User: The target is a helix-turn-helix type 11 domain-containing protein from Thermoprotei.

Target sequence: MSERKTAKEIILEVLKKEKRPLSPKEIQKITGLNYNTIRGRLQDLKKAGLVVRTEKGWLYKEYAK

Starting nanobody, numbered sequentially along the chain: QVQLQESGGGLVQAGGSLRLSCAASGGSDRVYVMAWFRQAPGKAREFAAGISSFFGRIDYEDSVKGRFTISRDNAKNTMYLQMNSLKPEDTAVYYCAATTRIIIGRGDSESDYAYWGKGTQVTVSS

Folding the sequences together gives this model.
Amino acid sequence: MSERKTAKEIILEVLKKEKRPLSPKEIQKITGLNYNTIRGRLQDLKKAGLVVRTEKGWLYKEYAK
Amino acid sequence: QVQLQESGGGLVQAGGSLRLSCAASGGSDRVYVMAWFRQAPGKAREFAAGISSFFGRIDYEDSVKGRFTISRDNAKNTMYLQMNSLKPEDTAVYYCAATTRIIIGRGDSESDYAYWGKGTQVTVSS
């Protein structure tokens, strides 16, 4: 059947695919996830070194050079 | 708004093959999921196959597994359905569906998709 993905995995994949900074609201529009869940998971991803916060939104770290 | 245009339908003998295409245009180039639904005469429209750019997932309805192959060319924003070993019961209008949101499950519900094509007729004669 289908694989189950965590909110953290979903958010990271969206950032990888979009290849541009996204706000939490933009991530919500794409994913349907709860807004506060998105904000919490973005902080977790930042702590893990996978994303960065920029002036224009959140970005997958490998695109931030 | 995403606009979808199907092509490739037609009349074919049982056992034959057809390839359907669905070109997406006019909206965000980030369409996450595309799918084919079909509606046989007198029946509800039902899921046939879906393809997601999210984690590379592909899903088929059981009745078409092994005979139909879905694929997508992201550079052309075009989805294809290769239909082999066609049977008279495959006769239907085939609809392209798309969404700019991700789908957690199989994506086999009409409500998963915001954008729809007009459909292309496939007729399989015995």

Every structure and binding outcome here comes from computation, with nothing measured.

How does the nanobody fare with Phe55→Leu + Arg101→Ser?

Reply: Predicted binding is greatly reduced, so the starting design stays as the reference. There, Phe55 in CDR2 rests against target Lys5 and Glu13, while Arg101 in CDR3 grazes target Lys29 through Gly32. Both replacements remove side-chain surface, but the candidate has no reliable placement to show which loss matters.

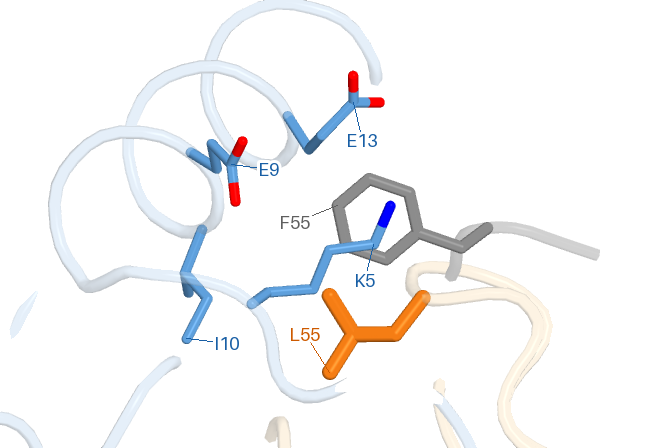
Phe55→Leu near target Lys5, Ile10 and Glu13, with the old side chain gray, the new one orange and target residues blue. Only one of the repeated predictions is pictured each time, with dashes for its possible hydrogen bonds; the text goes by what most predictions agree on, which may be fewer bonds.

User: What about Arg30→Tyr + Arg101→Gln?

Reply: This candidate ranks far lower. Arg30 in CDR1 forms a salt bridge with target Glu18 and a hydrogen bond to the backbone of target Lys17. Tyrosine cannot keep the salt bridge, but with no dependable pose and Arg101 also replaced, the cause remains open.

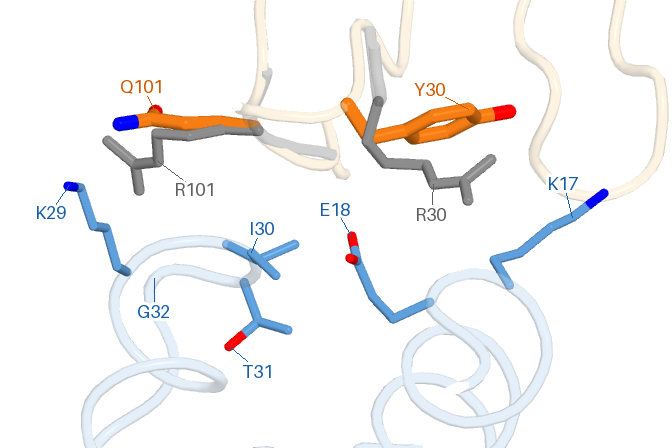
Arg30→Tyr + Arg101→Gln, overlaid on the reference pose, near target Lys17, Glu18 and Lys29 through Gly32.

User: And Tyr32→Arg + Ser53→Thr + Ile103→Pro + Ile104→Ala?

Reply: It is much inferior by the score. Tyr32 in CDR1 lies against target Lys17 and Ile30 and hydrogen-bonds to Glu18, while Ser53 in CDR2 bonds to that lysine through its backbone. Binder Ile103 and Ile104 contribute little direct contact. Losing the ring or bending CDR3 with proline might explain the uncertain placement.

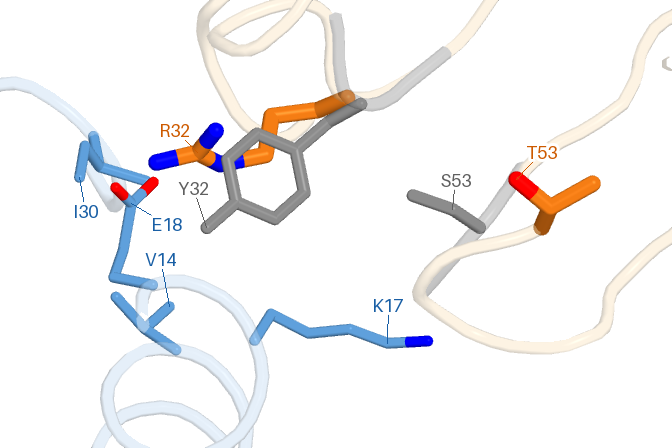
Tyr32→Arg + Ser53→Thr, superimposed on the reference pose, beside target Val14, Lys17, Glu18 and Ile30.

User: What does Arg30→Pro + Phe54→Tyr + Phe55→Ile + Ile104→Ala do?

Reply: Predicted binding is sharply reduced. Phe54 in CDR2 covers target Ile10 and Glu13, where tyrosine would bring an extra hydroxyl to accommodate. Proline removes Arg30's polar bonds and constrains CDR1. The complex is too uncertain to separate these effects from the other replacements.

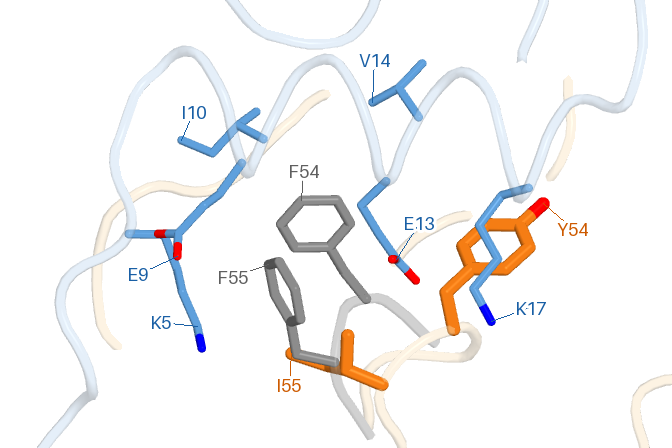
Phe54→Tyr + Phe55→Ile, overlaid on the reference pose, near target Lys5, Ile10, Glu13 and Lys17.

User: How about Tyr32→Thr + Phe54→Tyr + Thr100→Val + Ile102→Lys?

Reply: The candidate ranks far below the reference. Ile102 in CDR3 nestles against target Ile10 and Thr31, with a backbone-to-backbone hydrogen bond to target Ile30. Lysine would bring charge to this largely nonpolar spot, and threonine lacks Tyr32's reach. Either could contribute, though no trustworthy pose emerges.

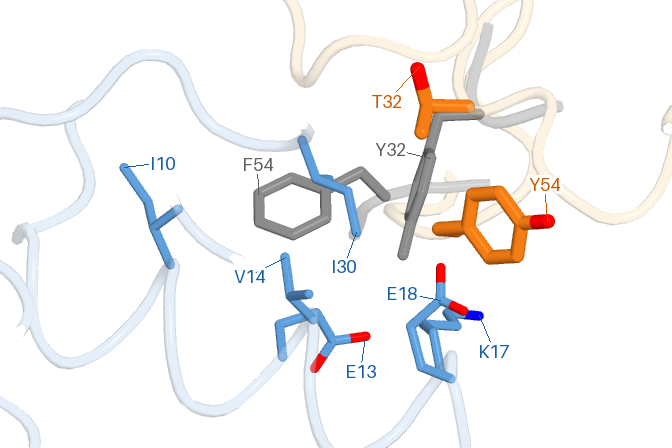
Phe54→Tyr + Tyr32→Thr, placed on the reference pose, near target Ile10, Glu13, Lys17, Glu18 and Ile30.

User: What happens with Phe55→Leu + Thr100→Ser?

Reply: Predicted binding is clearly reduced, though less steeply. Thr100 in CDR3 only brushes target Ile30, and serine removes just a methyl group. Leucine may fit poorly beside target Lys5 and Glu13, or that methyl may support the loop. The unresolved placement cannot distinguish these ideas.

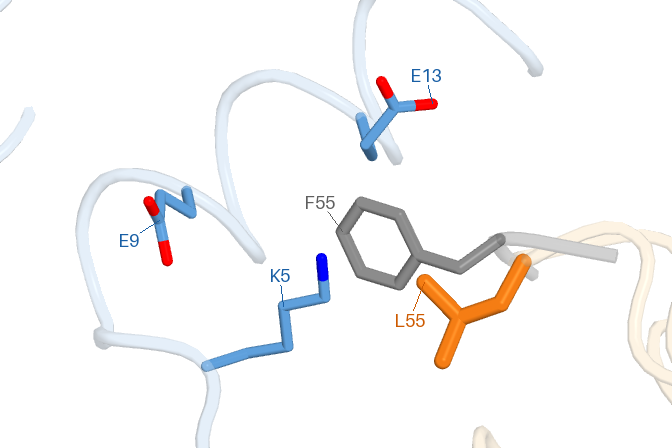
Phe55→Leu beside target Lys5, Glu9 and Glu13.

User: And Arg101→Gly + Ile102→Tyr?

Reply: By the score, it is far inferior, and its position on the target is uncertain. Glycine could loosen CDR3 right beside the backbone bond to target Ile30. Tyrosine may also be too bulky for the space Ile102 fills against target Ile10 and Thr31.

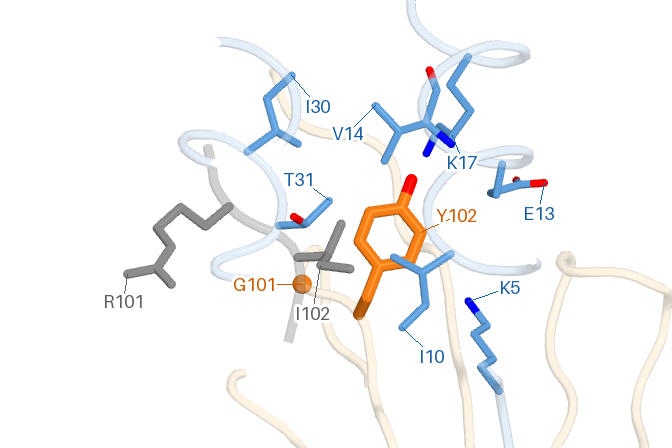
Arg101→Gly + Ile102→Tyr near target Ile10, Ile30 and Thr31.

User: What comes of Tyr32→Glu + Phe54→Met?

Reply: Predicted binding is heavily reduced. Both replacements remove rings that lie against the target helix carrying Ile10, Glu13 and Lys17. Glutamate could also repel target Glu18, to which Tyr32 hydrogen-bonds. Without a credible pose, these explanations remain inferences.

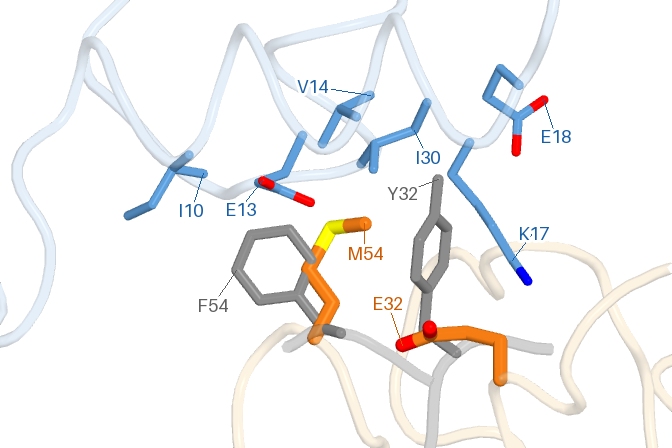
Tyr32→Glu + Phe54→Met beside target Ile10, Glu13, Lys17 and Glu18.

User: How does Ser53→Thr + Gly107→Leu compare?

Reply: It ranks higher and becomes the reference. Thr53 keeps the backbone hydrogen bond to target Lys17, and position 107 in CDR3 has no lasting target contact before or after. The contacts do not explain the gain. Either replacement might steady its loop by restricting backbone motion.

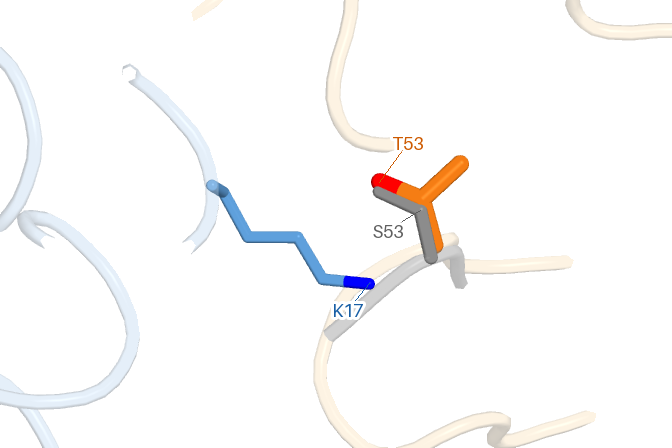
Ser53→Thr beside target Lys17.

User: What about Arg30→Leu?

Reply: Predicted binding is essentially unchanged, so this replacement is not kept. Leu30 lies against target Lys17 and Glu18 instead of making arginine's hydrogen bond and salt bridge. Binder Asp29 also loses a salt bridge to target Lys29, and Arg101 loses packing against target Ile30. Charged side chains have nonpolar stems, and covering these may offset the losses.

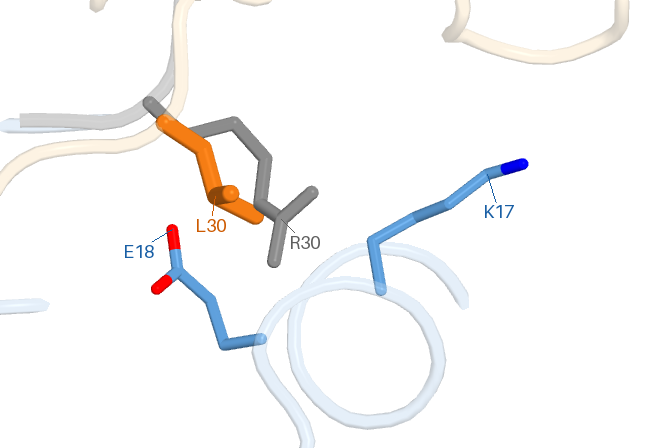
Arg30→Leu beside target Lys17 and Glu18.

User: And Arg30→Leu + Val31→Ile + Gly56→Asp + Arg106→Thr?

Reply: Predicted binding is improved, and all four carry into the new reference. Leu30 makes the same trade, with the same losses at binder Asp29 and Arg101. Ile31 in CDR1, Asp56 in CDR2 and Thr106 in CDR3 make no persistent target contact. Since Leu30 alone is neutral, the gain seems to need something among those three. They may adjust loop shape or make the binder's charge better suited to this lysine-rich target.

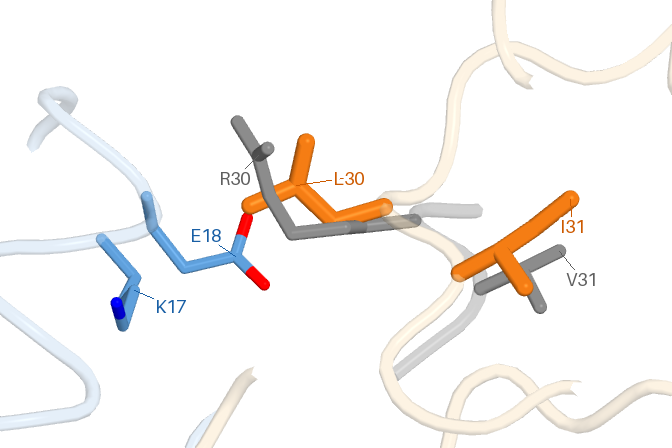
Arg30→Leu + Val31→Ile near target Lys17 and Glu18.

User: What is the effect of Phe55→Glu?

Reply: The candidate ranks about level with the reference, which keeps Phe55. The ring now rests only on target Lys5, and glutamate does likewise. Opposite charges may compensate for the smaller surface, although no salt bridge appears. In this background, position 55 evidently does not need an aromatic ring.

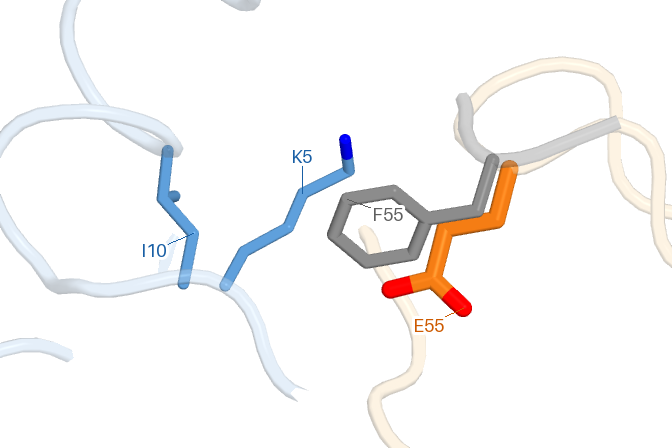
Phe55→Glu near target Lys5 and Ile10.

User: How does Ser52→Asp fare?

Reply: It is superior by the score and takes over as the reference. Neither residue at this CDR2 position holds a target contact. However, binder Phe54 gains packing against target Lys17 and Arg101 regains it against target Ile30, while Thr53 loses its backbone bond to that lysine. The benefit appears indirect, perhaps through a reseated loop or added negative charge.

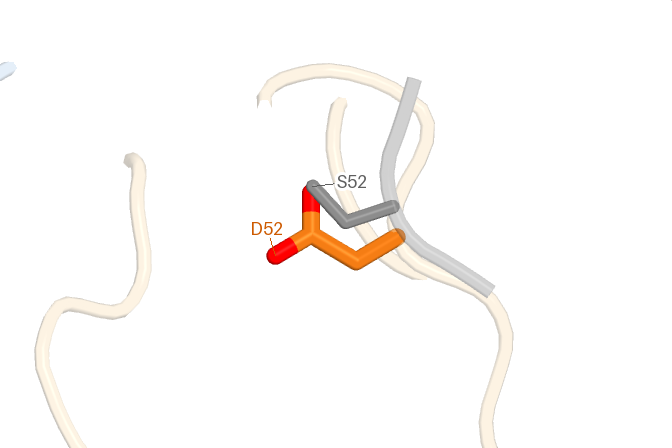
Ser52→Asp, with no target residue near enough to be drawn.

User: What about Asp29→Val + Phe54→Tyr + Phe55→Leu + Arg101→Lys?

Reply: Predicted binding is strongly reduced, with no convincing pose. In the reference, Phe54 spans target Ile10, Glu13, Val14 and Lys17, and Phe55 meets target Ser2 and Lys5. Arg101 lies along target Lys29 and Ile30, hydrogen-bonding to the Lys29 backbone, while binder Asp29 merely skims target Arg20. Lys101 keeps the charge but lacks arginine's broad bonding group, one possible cause among several.

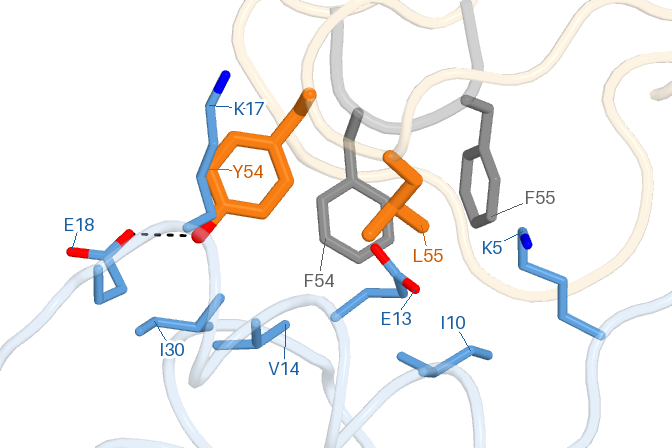
Phe54→Tyr + Phe55→Leu near target Lys5, Ile10, Glu13, Val14 and Lys17.

User: And Phe54→His + Ile102→Leu?

Reply: This pair ranks much lower and cannot be placed reliably. Histidine offers a smaller, more polar ring to target Ile10 and Val14. Leucine branches differently from Ile102, which now sits against target Ile30 and Thr31. At least one of these sites seems sensitive even to modest changes.

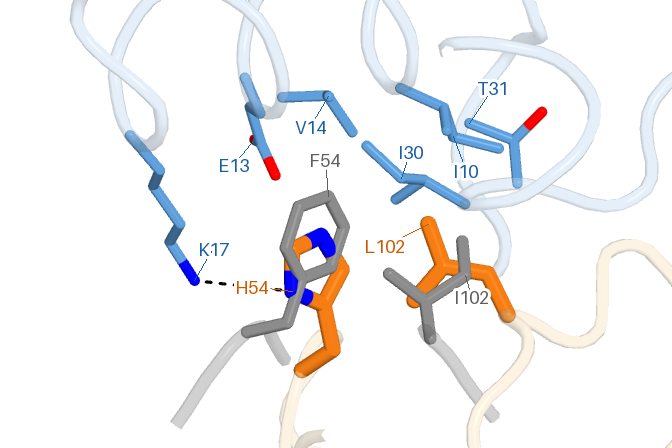
Phe54→His + Ile102→Leu near target Ile10, Val14, Ile30 and Thr31.

User: What happens with Tyr32→His + Thr53→Trp + Phe54→Lys + Ile104→Val?

Reply: The result is far inferior by the score. Histidine may not reach target Glu18 as Tyr32 does, and lysine would put positive charge beside target Lys17. Tryptophan adds bulk where Thr53 just grazes that lysine, while binder Ile104 has no stable contact to lose. No clear pose emerges to single out a cause.

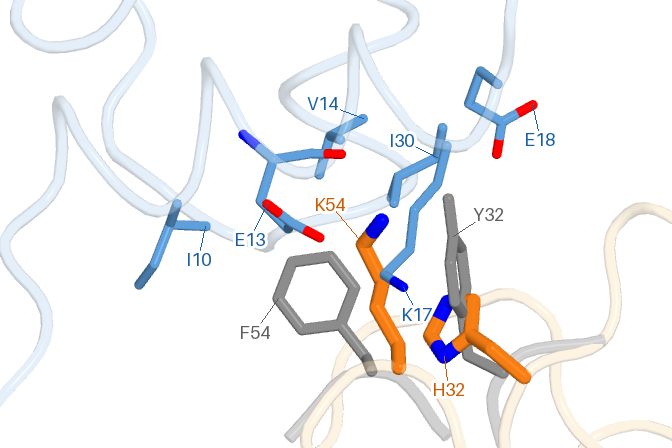
Phe54→Lys + Tyr32→His, overlaid on the reference pose, near target Ile10, Val14, Lys17 and Glu18.

User: How about Asp29→Pro + Tyr32→Phe + Thr53→Gln + Gly105→Glu?

Reply: Predicted binding is greatly reduced, and the placement is doubtful. Phenylalanine keeps Tyr32's ring but lacks the hydroxyl for bonding to target Glu18. The other positions have little or no target contact, yet adding proline or removing glycine can reshape a loop, so the hydroxyl's role is not isolated.

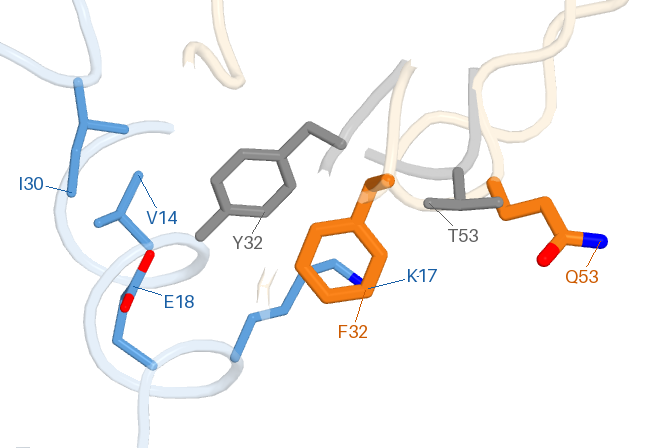
Tyr32→Phe + Thr53→Gln, superimposed on the reference pose, beside target Val14, Lys17, Glu18 and Ile30.

User: Which design comes out best overall, and what does this target want from a binder?

Reply: The best carries Arg30→Leu + Val31→Ile + Ser52→Asp + Ser53→Thr + Gly56→Asp + Arg106→Thr + Gly107→Leu. It ranks far higher than the start, and its predicted interface is moderately confident.

Its sequence is: QVQLQESGGGLVQAGGSLRLSCAASGGSDLIYVMAWFRQAPGKAREFAAGIDTFFDRIDYEDSVKGRFTISRDNAKNTMYLQMNSLKPEDTAVYYCAATTRIIIGTLDSESDYAYWGKGTQVTVSS

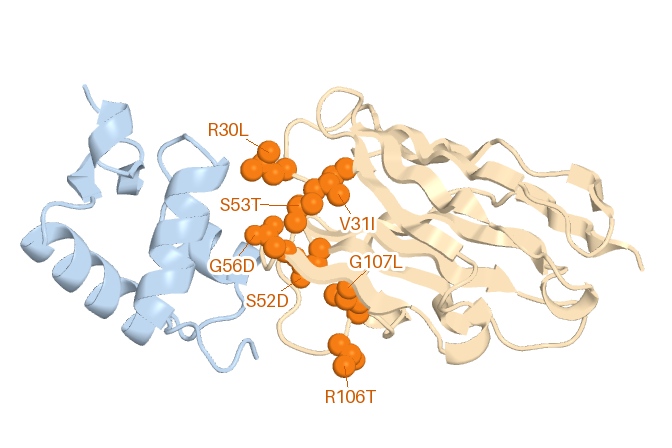
The whole final complex, with the target pale blue, the binder pale orange and side chains that differ from the start as orange spheres.

The predictions favor keeping Phe54's nonpolar ring across target Ile10, Glu13, Val14 and Lys17, with Tyr32 supplying a ring against Lys17 and a hydrogen bond to Glu18. In CDR3, they favor Arg101's long, hydrogen-bonding side chain along target Lys29 and Ile30, and the branched, nonpolar Ile102 against target Ile30 and Thr31. Every candidate altering these four ranks far lower, although none changes one alone.

Other contacts allow some choice. Binder position 30 accepts leucine or arginine beside target Lys17 and Glu18, and position 55 accepts phenylalanine or glutamate beside target Lys5. The predicted gains come with replacements around the contact residues: Asp52 on its own, and groups that include Thr53 or Asp56.

The predictions argue against shrinking Tyr32, making position 54 more polar, or changing the charge or shape at 102. They also disfavor the tested combinations with loop prolines, or with leucine or isoleucine at 55.